# Side-chain swaps in a minibinder against a Sulfurovum OB-domain protein

The target was a transport-associated OB type 1 domain-containing protein from Sulfurovum, possibly just one domain of it.

Target sequence: MSRIIATIKKIESIDSLNVVTFVANGSRLTMVSLELGEDISLGRSVTLSCKPTSVALAKPEILQDDMQMLLSYANQITVTITSIDKGRLLSSVLLRFGDATLEALIITASLERMGFEAGDTAVALIKVSDLSILEVLDA

Starting binder, 73 residues: MTKEEIRELIEKVVDEGDEEALNELESIMSKADPVLGREISSLPTPEEKMEFIKDLYHLAGNFPEEIAEYLNQ

Predicted starting complex, target first:
């Protein structure tokens, strides 16, 4: 489980559907949830979590010429690859996002095709349904 | 172990929640790929391990076949 400290910026609710916008490390993040705890309110700091199987990677070239607008991912964050642990089928890629460390599990064949190395810049792609609030932090 | 046998184990885990099949599959995955083995063994509950197997199937549609191929090398 990857963890990101974020501040709640906006909450939009229709019935049980909640769309929550955060700021983390200078980037905007979006989550969708059917349940929010009673202590979830504007300005609160939270720990967000995501599964490593839910983190996709794109080459940094998508940052050019508004190519990010061509993807339906609401969460497109610039990261640095800090290490790669390459298995036979599956590779674990550790990422730095500001003060957060994330993990992406990528099929090794895809990693090799993309040519990522430690130290490279990448864009992490995370669906809104793949972020969760793990806990609310005290002020 | 054959591709069909591995697929059967995965189906027992995913469709039936079979914990004995889960334990056998975890052992198989650890032998096939150290990264797979580390990732599944680090999960604290059978439910989380079963979810991981489901997520891997969505990540790569031929995942059962790839595991079988590596195990037989």
């Amino acid at each position: 489980m990857s963890r990101i400290i974020a501040t709640i910026k906006k909450i939009e609710s229709i019935d049980s559907l909640n769309v929550v916008t955060f700021v983390a490390n200078g980037s905007r993040l979006t989550m969708v949830s059917l349940e929010l705890g009673e202590d979830i309110s504007l300005g609160r700091s939270v720990t967000l979590s995501c599964k490593p199987t839910s983190v996709a990677l794109a080459k940094p070239e998508i940052l050019q010429d508004d190519m990010q607008m061509l993807l339906s991912y609401a969460n497109q964050i610039t990261v640095t690859i800090t290490s790669i642990d390459k298995g036979r089928l599956l590779s674990s890629v550790l990422l730095r996002f500001g003060d957060a460390t994330l993990e992406a599990l990528i099929i090794t064949a895809s990693l090799e095709r993309m040519g990522f190395e430690a130290g490279d810049t990448a864009v992490a792609l995370i669906k809104v349904s793949d972020l969760s609030i793990l806990e609310v932090l005290d002020a | 172990m054959t591709k069909e046998e591995i697929r059967e184990l995965i189906e027992k885990v995913v469709d039936e929640g079979d914990e004995e099949a889960l334990n056998e599959l975890e052992s198989i995955m650890s032998k096939a790929d150290p990264v797979l083995g580390r990732e599944i063994s680090s999960l604290p509950t059978p439910e989380e391990k079963m979810e991981f197997i489901k997520d891997l199937y969505h990540l790569a549609g031929n995942f059962p076949e790839e595991i079988a191929e590596y195990l037989n090398q």

The site centred on the target's G87–R88–L89 loop and the strand residues L90, L105 and I107, with polar partners available at D85, K51 and T53. Every structure and outcome here was predicted, and none rests on a binding measurement. Each step changed the best design so far, called the incumbent.

## Step 1: L36I and Y70F

L36I with Y70F was predicted to be beneficial, and both were kept. I36 retained the contact with target L90 and added L89. F70 stayed against target R88 but gave up the tyrosine's backbone hydrogen bond and L89 contact. That bond seemed dispensable, though neither swap could be credited alone.

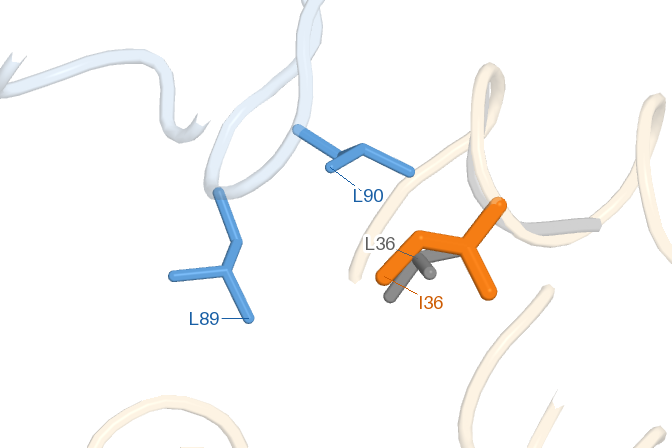
L36I beside target L89 and L90, with the old side chain gray, the new one orange and target residues blue. The close-ups each come from a single predicted structure, whose polar contacts are dashed; the text counts only contacts that most of the models share.

## Step 2: D33E, I36F and E66D

Combining D33E, I36F and E66D scored far below the incumbent. Binder D33 had hydrogen-bonded to the backbone of target R88, L89 and L90, while I36 and E66 leaned on target L89. The variant could not be placed reliably, so crowding at this loop was only a possible cause.

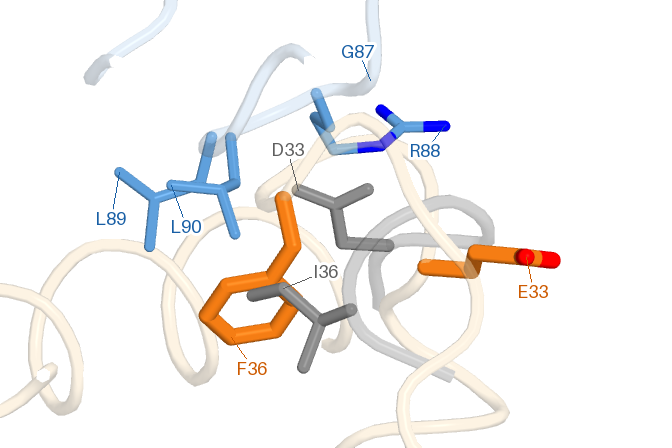
D33E and I36F laid onto the earlier pose, beside target G87 through L90.

## Step 3: D33N and V35D

D33N plus V35D was predicted to be severely damaging. Again, no dependable pose emerged. Binder V35 had nestled among target D85, G87, L90 and S91, where an aspartate might be repelled by D85. Asparagine at 33 would also trade a hydrogen-bond acceptor for a donor.

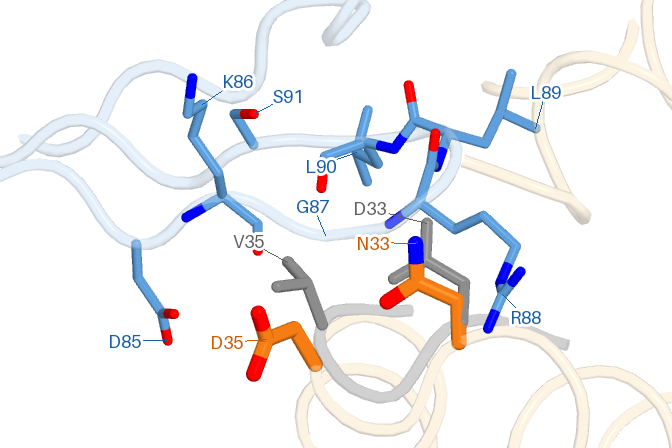
V35D and D33N laid onto the earlier pose, beside target D85 through S91.

## Step 4: I36A, E51Y and F63I

Together, I36A, E51Y and F63I were expected to hurt. A36 only grazed target L90, Y51 lost the salt bridge to target K51, and both 36 and 63 let go of target L89. Thinner hydrophobic cover over those leucines plausibly contributed.

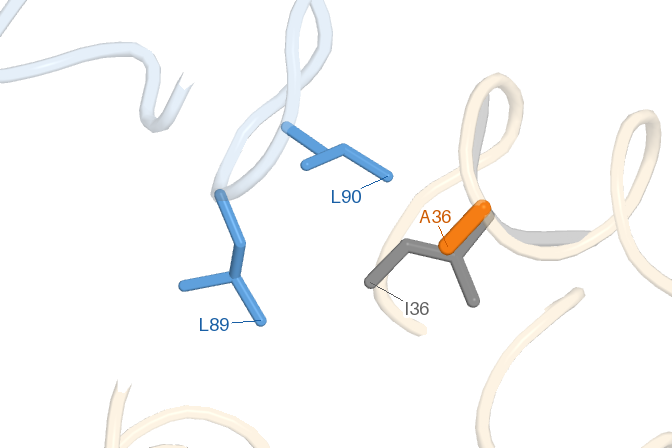
I36A beside target L89 and L90.

## Step 5: D33E, L56V and Q73E

The variant with D33E, L56V and Q73E scored below the incumbent. V56 still met target L90, and E73 gained a salt bridge to target R88. However, E33 lost the bond to target L90's backbone, and binder V35 and I36 shed contacts. Glutamate's extra methylene may have spoiled the spacing against the loop.

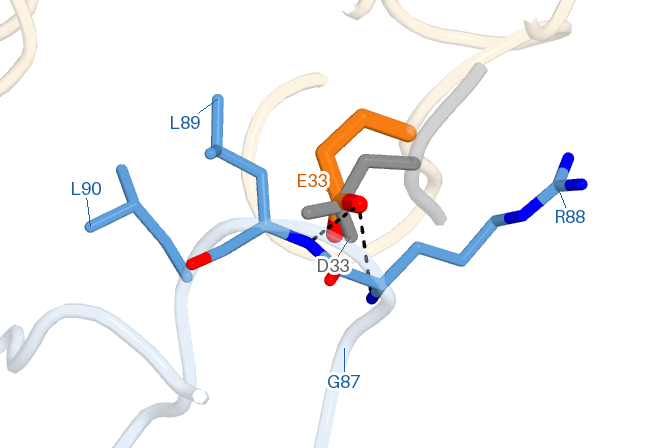
D33E beside target G87, R88, L89 and L90.

## Step 6: I10V, E39Y and E69K

I10V, E39Y and E69K were predicted to be advantageous and carried forward. E39 had sat near the like-charged target E103. Tyrosine removed that pairing, kept target L105 and added P52. Positions 10 and 69 had no stable target contact, making E39Y the likeliest contributor, although it was never isolated.

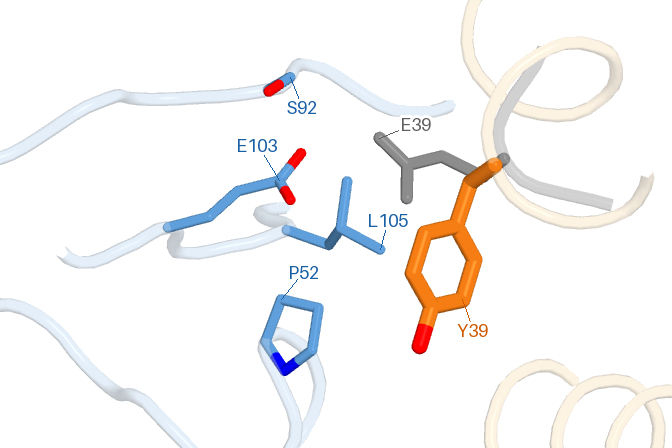
E39Y among target P52, S92, E103 and L105.

## Step 7: F52W and D55E

Pairing F52W with D55E was expected to hurt badly. W52 added target L105 to its T53 and L90 contacts. E55 kept the salt bridge to target K51 and hydrogen bond to T53, but neither it nor binder L59 lay snugly against T53 any longer, and binder E51 lost its salt bridge. The larger side chains may have unsettled helix 4.

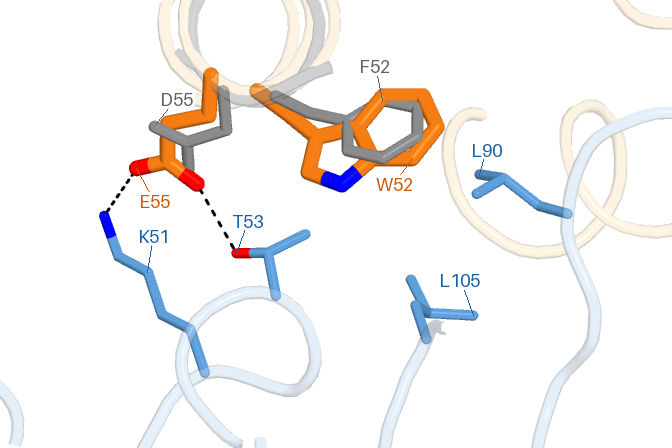
F52W and D55E with target K51, T53, L90 and L105.

## Step 8: D15N and M29F

The prediction for D15N with M29F was deleterious. Neither position engaged the target consistently before or after, so the contacts offered no explanation.

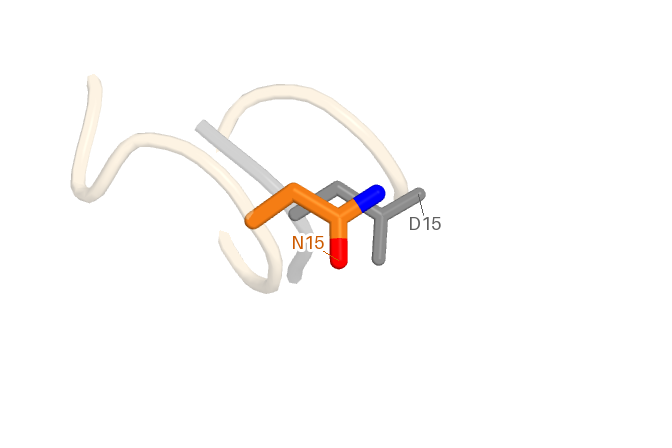
D15N, with no target residue near enough to draw.

## Step 9: D55Q, L56I and F70Y

D55Q, L56I and F70Y scored far below the incumbent. I56 met target L90 more fully, and Y70 added L89. Neutral Q55 still hydrogen-bonded to target T53, but target K51 lost its salt bridges to binder positions 55 and 51. Lost charge pairing probably outweighed the extra packing.

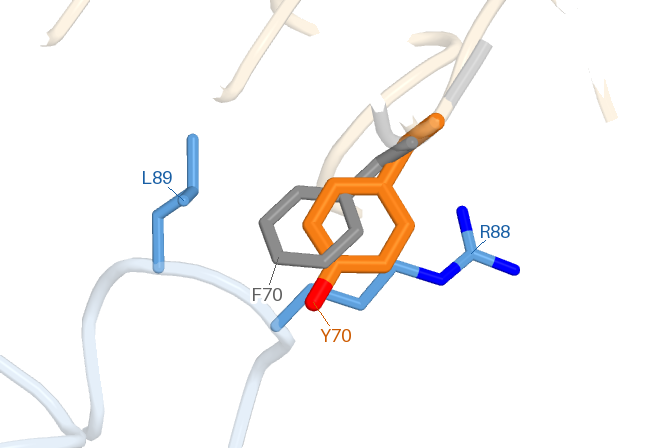
F70Y beside target R88 and L89.

## Step 10: D15N, I53V and H58R

With D15N, I53V and H58R, the design scored above the incumbent and replaced it. None of these positions held a lasting target contact, leaving the gain unexplained. D15N had also appeared in the losing pair of step 8, so its own effect remained unclear.

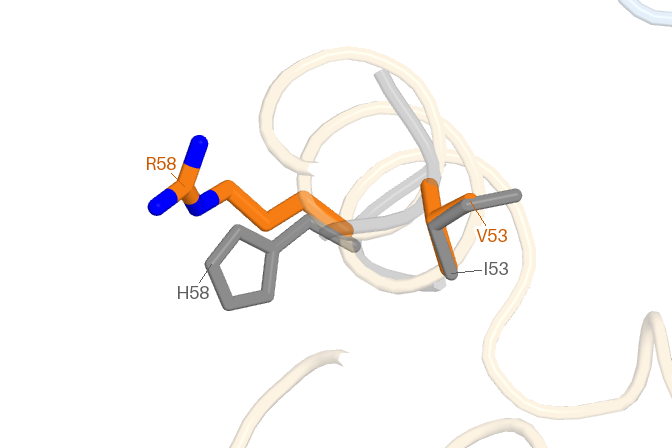
H58R and I53V, with no target residue near enough to draw.

## Step 11: D55E and F70R

D55E alongside F70R was predicted to be strongly deleterious. Contacts explained little: E55 retained target K51 and T53, and R70 retained R88 and L89, although binder A32 lost its backbone hydrogen bond to target R88. The longer acid, or a positive charge beside R88, may have carried a cost.

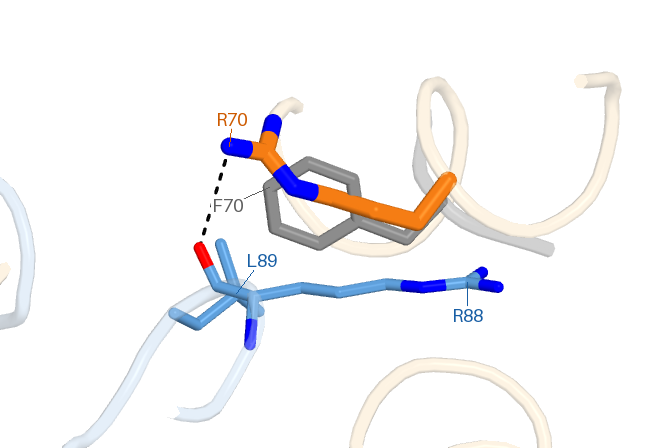
F70R beside target R88 and L89.

## Step 12: V35Y and A60M

Swapping in V35Y and A60M was expected to hurt greatly. Y35 left valine's niche and merely brushed target T53, L105 and I107, while M60 exchanged target I107 for a glancing contact with L105. Binder R38 also lost its salt bridge to target D85. The niche was probably too small for a ring.

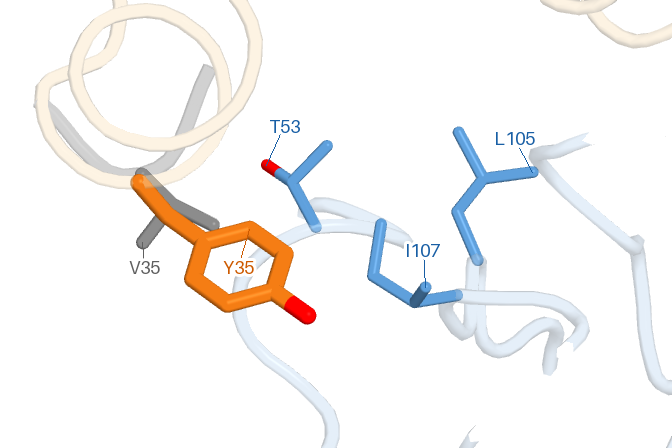
V35Y with target T53, L105 and I107, the old binder laid onto the new pose.

## Step 13: Y39F and F70Q

Y39F plus F70Q was predicted to be damaging. F39 kept target P52 and L105, and Q70 stayed against R88 and L89 but lost the backbone hydrogen bond to R88. Contacts elsewhere were both gained and lost. Either the missing hydroxyl at 39 or the missing ring at 70 could have been responsible.

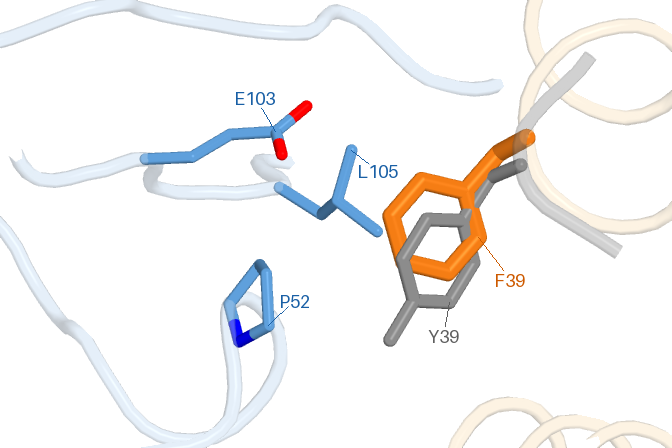
Y39F among target P52, E103 and L105.

## Step 14: V35Q, R38Y and E66F

The combination of V35Q, R38Y and E66F scored far below the incumbent. The binder docked differently, with Q35 only skimming target T53 and S54. Position 38 lost its salt bridge to target D85, and 66 its contact with target L89. The original residues may jointly have set the orientation.

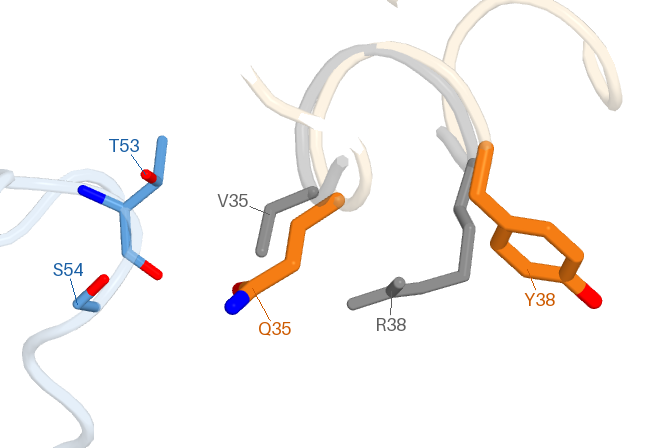
V35Q and R38Y with target T53 and S54, the old binder laid onto the new pose.

## Step 15: F52K, L59Q and F70I

F52K, L59Q and F70I were predicted to be highly damaging. No trustworthy placement was found. Binder F52 had covered target T53 and L90, L59 had met T53, and F70 had lain along R88 and L89. Making helix 4's hydrophobic face polar was a plausible cause.

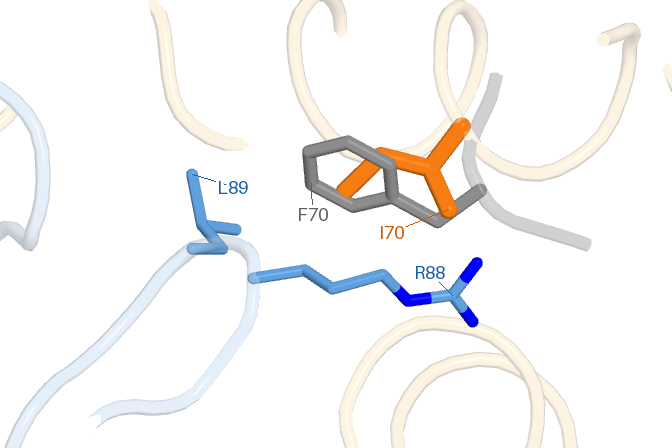
F70I beside target R88 and L89.

## Step 16: I36M, D55Y and A60W

Introducing I36M, D55Y and A60W was expected to hurt. M36 preserved contact with target L89 and L90, and W60 reached L89 as well as I107. Y55 rested on target T53 but lost both the hydrogen bond there and the salt bridge to target K51. Added bulk apparently could not replace those polar interactions.

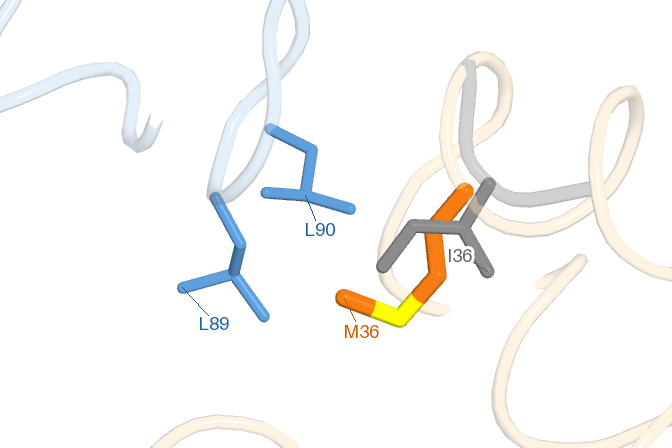
I36M beside target L89 and L90.

## The final design and what this target wants

The best design came from step 10 and carried I10V, D15N, L36I, E39Y, I53V, H58R, E69K and Y70F. It scored far above the start, with a confidently predicted interface.

Final sequence: MTKEEIRELVEKVVNEGDEEALNELESIMSKADPVIGRYISSLPTPEEKMEFVKDLYRLAGNFPEEIAKFLNQ

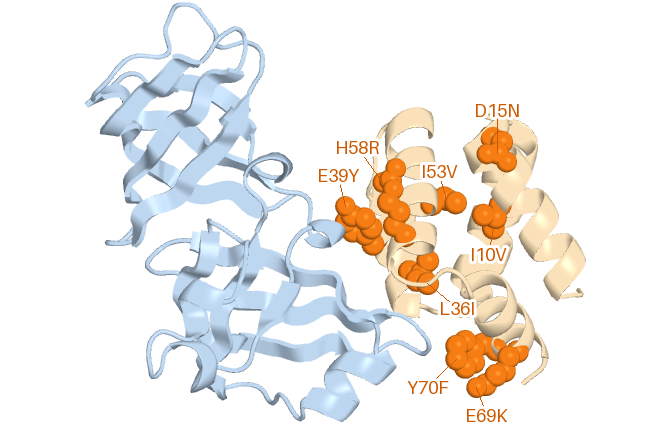
The final complex, with the target pale blue, the binder pale orange and side chains that differ from the start as orange spheres.

The predictions favored a close fit around target G87 through L90. On the binder, that meant a short aspartate at 33 to meet the backbone, a compact valine at 35, isoleucine at 36 over the leucines, and phenylalanine at 70 along target R88. Beside these, they favored uncharged Y39 against target P52 and L105, and a hydrophobic face of F52, L56, L59 and A60. Binder R38 paired with target D85, and binder D55 with target K51 and T53.

Because swaps came in groups, these preferences remained inferences. The predictions argued against lengthening or neutralizing the binder's D33 or D55, putting bulky or polar residues at 35, leaving an acid near target E103, and making the hydrophobic face polar.